# Side-chain swaps in a minibinder against a Costars family protein

The target is a Costars family protein from flowering plants (Mesangiospermae), or possibly one domain of it. Its site combines helical surface with a leucine-rich loop, and charged side chains lie alongside the nonpolar ones.

Target sequence: MFSQAVHSLRVESEGDGERERERARKGMTMNVEEEVGRLKEEMQRLGQLQPDGSYKVKFGVLFNDDRCANIFEALVGTLRAAKRRKVVKYEGELLLQGVHDNVEITLLPPAASTTD

Starting design, an 80-residue minibinder: SAEVARTERLFPPLIAMHAQFARRLRRRYQRRREEERGSGNEAYIERQYQAKLARYLEYFREELSLLERLLREAIRRAAQ

The binder presents two helices. The first lays Leu10, Leu14, Met17 and Phe21 across a patch formed by target Phe63, Ala74, Val76, Leu96 and Val99. The second sets two tyrosines against target Ala74 and makes salt bridges to target Glu35, Glu73 and Arg80. Every structure and outcome here is predicted, and none comes from measurement. Each trial makes one swap in the reference, the best design so far.

1. Leucine in place of Arg47 leaves predicted affinity about the same. Neither side chain holds a steady contact with the target from this position on the second helix, so removing the charge probably costs little. Elsewhere, binder Arg24 loses touch with target Ala69. The starting design remains the reference.

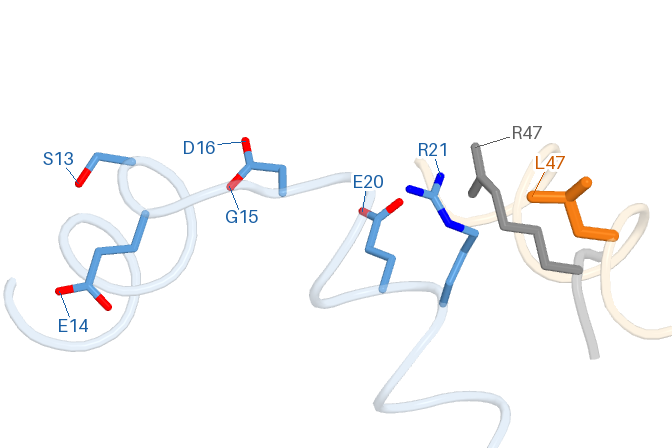
Leucine (orange) in place of binder Arg47 (gray), with target residues in blue, including Asp16, Glu20 and Arg21. Here and below, any dashes link polar atoms that lie close in one sampled model; the description keeps to bonds found in a majority of the models.

2. Methionine in place of Leu10 ranks about level and is not kept. On the first helix, leucine rests against target Leu96 and Val99, whereas methionine meets only Leu96 as the binder shifts. The contact with Val99 appears dispensable.

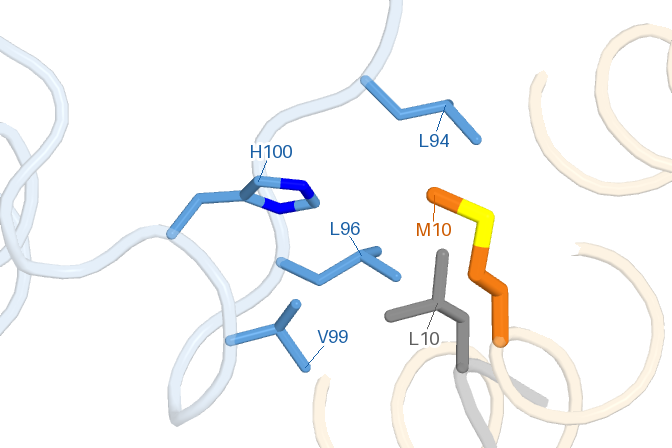
Methionine in place of binder Leu10, with target Leu94, Leu96, Val99 and His100.

3. With aspartate in place of Glu63, predicted affinity rises. The glutamate, on the second helix, lies against target Arg80 and forms a salt bridge with it. Aspartate, one methylene shorter, preserves the bridge and touches target Leu94 in an adjusted pose. A shorter acid may let the helix settle better against the loop while still pairing the charge. This design becomes the reference.

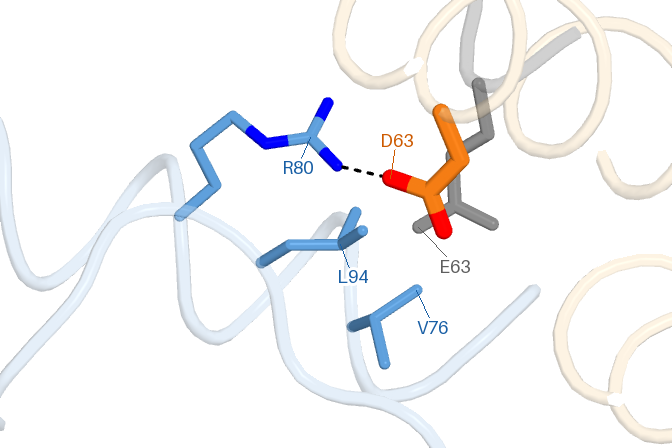
Aspartate in place of binder Glu63, with target Val76, Arg80 and Leu94.

4. Asparagine in place of Arg55 makes little difference to predicted binding. The arginine reaches from the second helix to form a salt bridge with target Glu35, while the short, neutral amide finds no lasting partner. The pose moves, and binder Arg28 also loses its hydrogen bond to target Asn70. The contacts do not explain why these losses are tolerated. Arg55 stays.

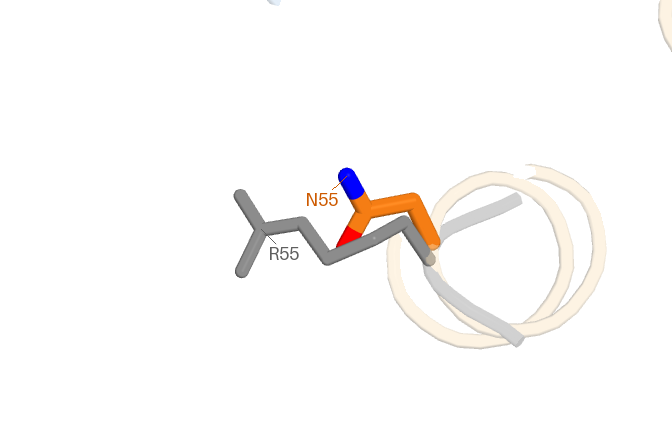
Asparagine in place of binder Arg55, with the old binder overlaid on the new pose and no target residue near enough to draw.

5. Arginine in place of Gln20 is expected neither to help nor to hurt. Glutamine only grazes target Phe63 and Gln97 from the first helix. In a shifted pose, the longer arginine lies against Phe63, and binder Tyr44 picks up target Arg23. The added contact brings no evident advantage, so the reference stands.

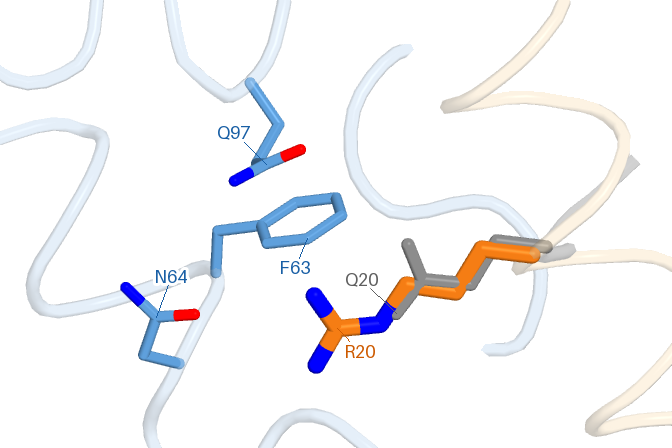
Arginine in place of binder Gln20 near target Phe63, Asn64 and Gln97, with the old binder overlaid on the new pose.

6. Predicted affinity holds steady with methionine in place of Arg47. In this reference the arginine sits near target Arg21, and methionine removes that like-charge encounter without making a stable contact of its own. The binder moves, parting its Arg24 from target Ala69 and its Tyr44 from target Ala24. Any electrostatic relief may be small or offset, and the swap is dropped.

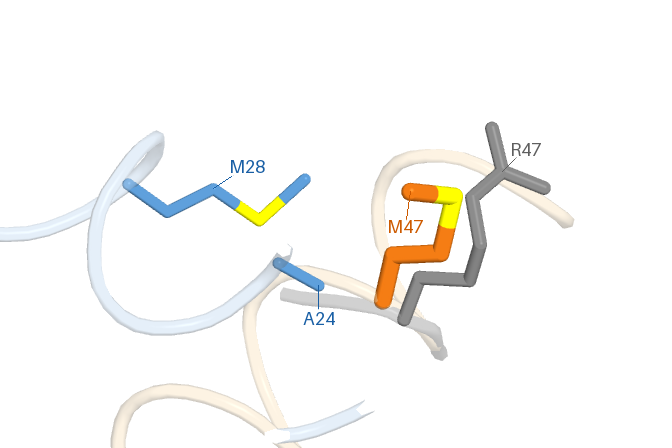
Methionine in place of binder Arg47 near target Ala24 and Met28, with the old binder overlaid on the new pose.

7. Leucine in place of Met17 is predicted to weaken binding. From the first helix, methionine touches target Phe63, Val76, Leu96 and Gln97, of which leucine retains only Phe63 and Leu96. Both are hydrophobic, so shape is the likely issue: a flexible, unbranched chain can reach where a shorter, forked one cannot. The pose also changes, and binder Arg28 and Tyr44 lose their respective links to target Asn70 and Ala24. Met17 is retained.

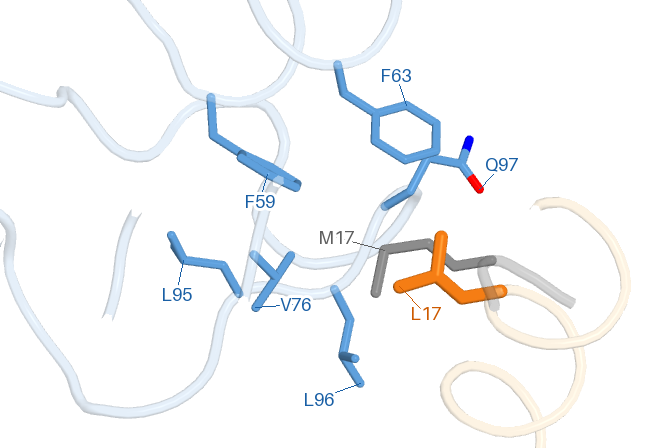
Leucine in place of binder Met17, with target residues including Phe63, Val76, Leu96 and Gln97.

8. Valine in place of Arg69 ranks alongside the reference without displacing it. The salt bridge from this second-helix position to target Glu93 disappears, and valine makes no steady contact. Binder Arg24, Arg28 and Tyr44 lose contacts too. The bridge seems to contribute little, as is common when water competes for the charges.

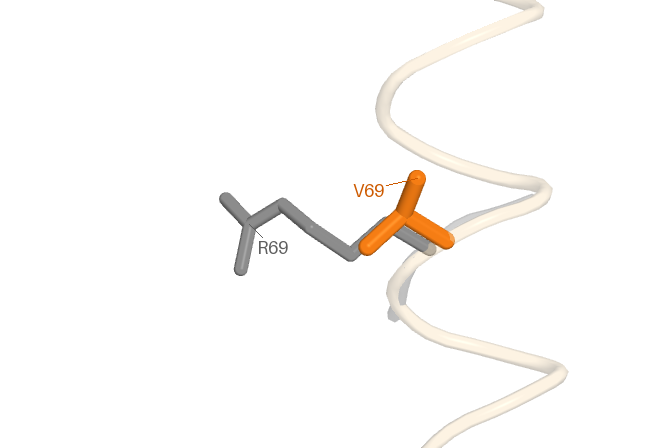
Valine in place of binder Arg69, with the old binder overlaid on the new pose and no target residue within drawing range.

9. With arginine in place of Lys52, predicted affinity is essentially unchanged. Either side chain pairs with target Glu73 from the second helix, and arginine also leans on it and hydrogen-bonds to the backbone of target Met28. Binder Arg55 gains a bond to the backbone of target Met30, while binder Arg28 loses its bond to target Asn70. The new hydrogen bonds may do little more than replace those made with water. Lysine stays.

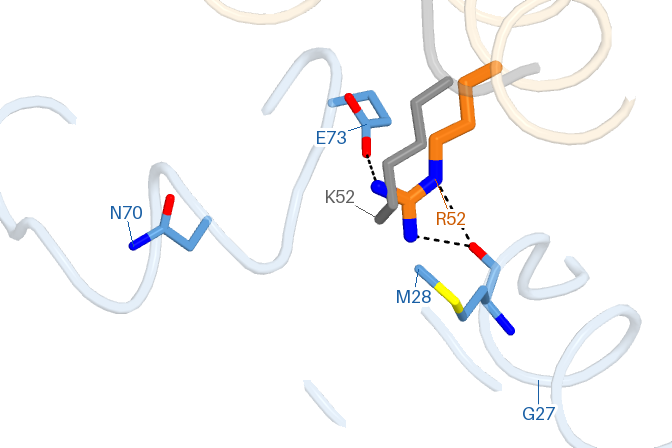
Arginine in place of binder Lys52, with target Gly27, Met28, Asn70 and Glu73.

10. Tyrosine in place of Arg69 has no clear effect on the ranking and is set aside. The ring finds no stable partner, and the salt bridge to target Glu93 is lost again. Two quite different replacements now suggest that this charge pair is optional.

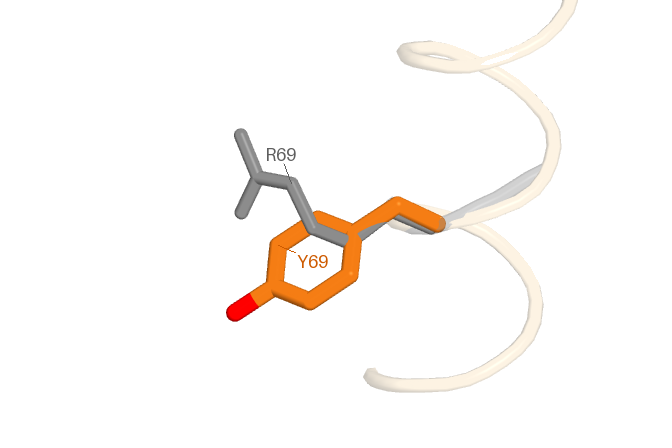
Tyrosine in place of binder Arg69, with the old binder overlaid on the new pose and no target residue close enough to show.

11. Aspartate in place of Tyr59 leaves predicted binding about where it was. Tyrosine, on the second helix, covers target Ala74 and Gly77, while aspartate touches only Gly77 in a shifted pose. That a small acid does as well suggests the large ring offers little net benefit. The reference is unchanged.

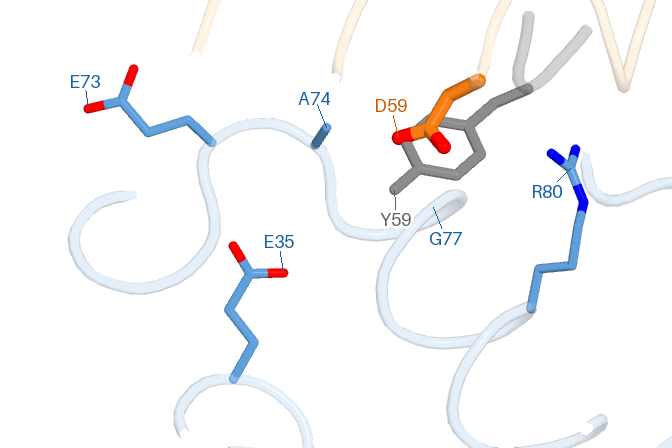
Aspartate in place of binder Tyr59, with target residues including Ala74, Gly77 and Arg80.

12. Tryptophan in place of Phe21 ranks worse. Phenylalanine sits against target Phe63 and Ala74 from the first helix, and the indole keeps both and adds target Val76. As the binder moves, its Arg55 gains a hydrogen bond to the backbone of target Met30, but its Arg24 and Tyr44 leave target Ala69 and Ala24, respectively. The larger ring may be accommodated only at the expense of fit elsewhere, so Phe21 remains.

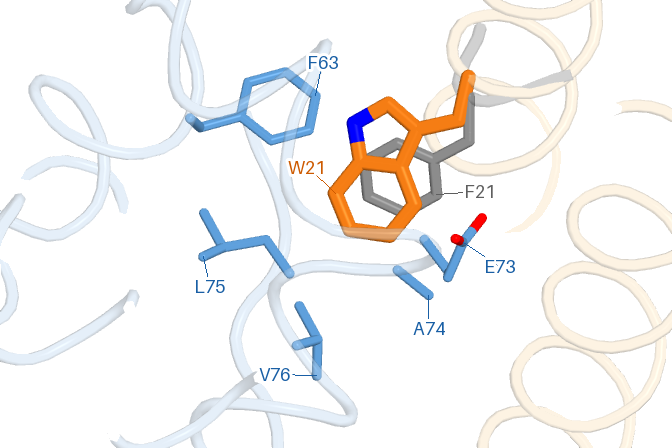
Tryptophan in place of binder Phe21 near target Phe63, Ala74 and Val76, with the old binder overlaid on the new pose.

13. With valine in place of Tyr59, predicted affinity is far higher. Valine touches the same target residues, Ala74 and Gly77, but the pose shifts, releasing binder Arg28 from target Asn70 and binder Tyr44 from target Ala24. The contacts alone do not account for the gain. Alanine and glycine leave the target helix open to close approach, and a compact nonpolar group plausibly fits there better than either a bulky ring or a charged aspartate. Val59 joins Asp63 in the reference.

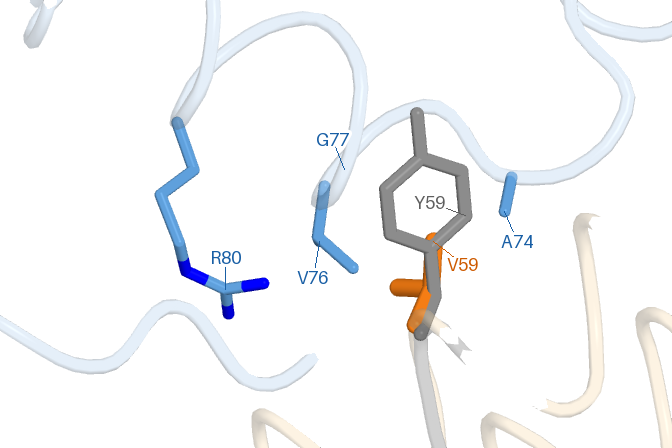
Valine in place of binder Tyr59 near target Ala74, Val76, Gly77 and Arg80, with the old binder overlaid on the new pose.

14. Serine in place of Arg55 is expected to hurt, and is not adopted. The salt bridge to target Glu35 goes, serine offers no steady contact in return, and the binder shifts. Asparagine loses the same bridge without penalty in trial 4, so that loss is an incomplete explanation. The bridge may matter more once Val59 is present, or serine itself may suit this helical position less well.

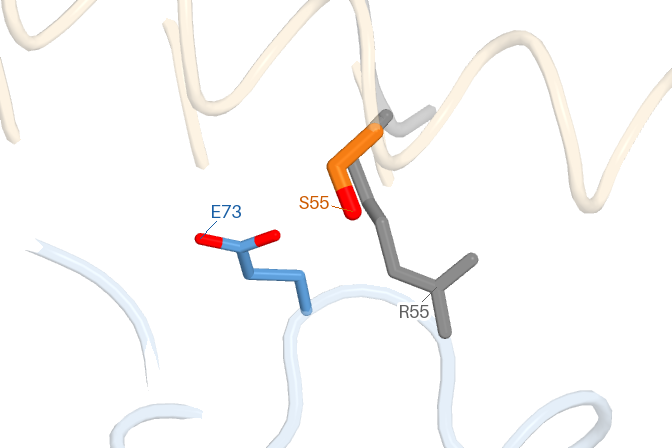
Serine in place of binder Arg55 near target Glu73, with the old binder overlaid on the new pose.

15. Isoleucine in place of Tyr56 is predicted to strengthen binding greatly. The tyrosine, about a turn from binder Val59, merely brushes target Ala74, whereas isoleucine rests against target Glu73. The pose adjusts, and binder Arg28 gives up a hydrogen bond to the backbone of target Ala69. A smaller aliphatic group probably seats the helix better, perhaps using the nonpolar stem of the glutamate. The swap is carried into the reference.

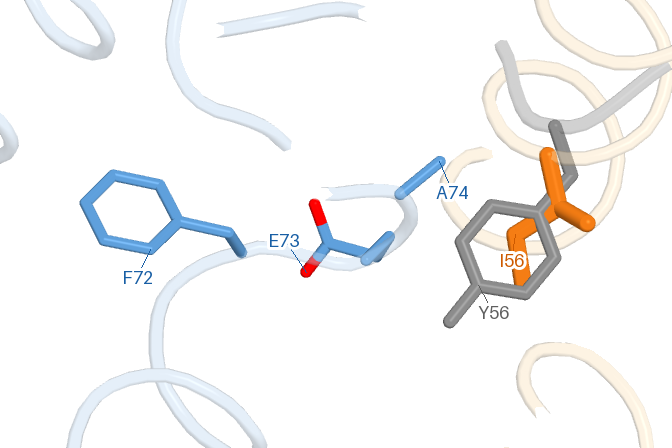
Isoleucine in place of binder Tyr56, with target Phe72, Glu73 and Ala74.

16. Glutamine in place of Leu10 ranks about the same, so leucine stays. Like methionine earlier, glutamine keeps the contact with target Leu96 and loses that with target Val99. Tolerance of a polar amide suggests that this position lies at the rim of the hydrophobic patch.

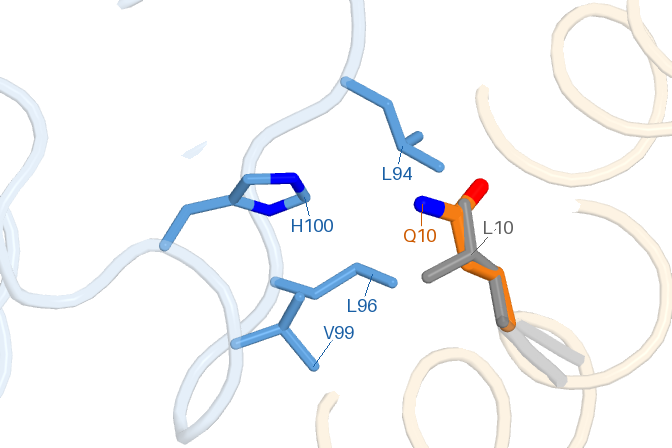
Glutamine in place of binder Leu10, with target Leu94, Leu96, Val99 and His100.

17. With aspartate in place of Val59, predicted affinity falls. The acid keeps target Gly77 and gains a salt bridge to target Arg80, but loses target Ala74. In the altered pose, binder Tyr44 leaves target Met28 and binder Lys52 leaves target Thr29. The new charge pair apparently cannot repay the lost nonpolar fit and the cost of stripping water from a carboxylate. Valine is kept.

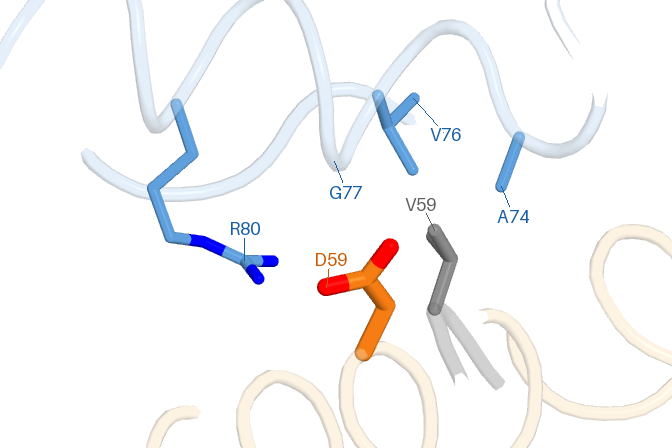
Aspartate in place of binder Val59, with target Ala74, Val76, Gly77 and Arg80.

The best design overall comes from trial 15 and carries Ile56, Val59 and Asp63. It ranks far better than the start, and its interface is predicted with confidence.

Final sequence: SAEVARTERLFPPLIAMHAQFARRLRRRYQRRREEERGSGNEAYIERQYQAKLARILEVFREDLSLLERLLREAIRRAAQ

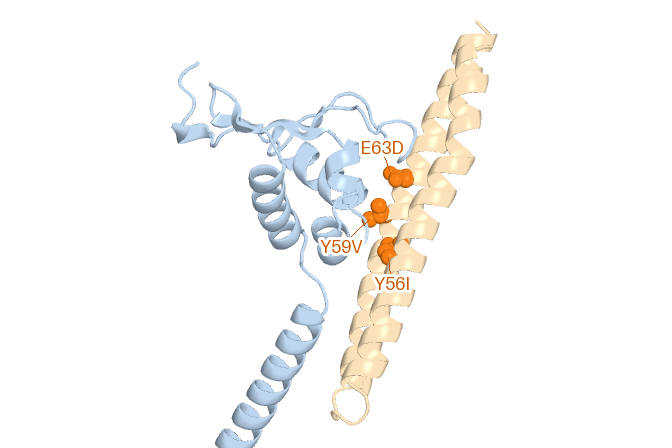
The final complex, with the target pale blue, the binder pale orange and the side chains that differ from the start as orange spheres.

On the binder's first helix, the predictions favor flexible methionine at 17, spanning target Phe63, Val76 and Leu96, and phenylalanine at 21, against target Phe63 and Ala74. On the second, they most strongly favor compact, branched hydrophobic residues at 56 and 59, facing target Glu73, Ala74 and Gly77. They also prefer a short acid at 63 for target Arg80 and, with Val59 present, arginine over serine at 55, opposite target Glu35. Binder positions 10, 20, 47, 52 and 69 are indifferent to the swaps tried. By the same predictions, the things to avoid are leucine at 17, tryptophan at 21, bulky tyrosines at 56 and 59, and aspartate at 59, even when it adds a salt bridge.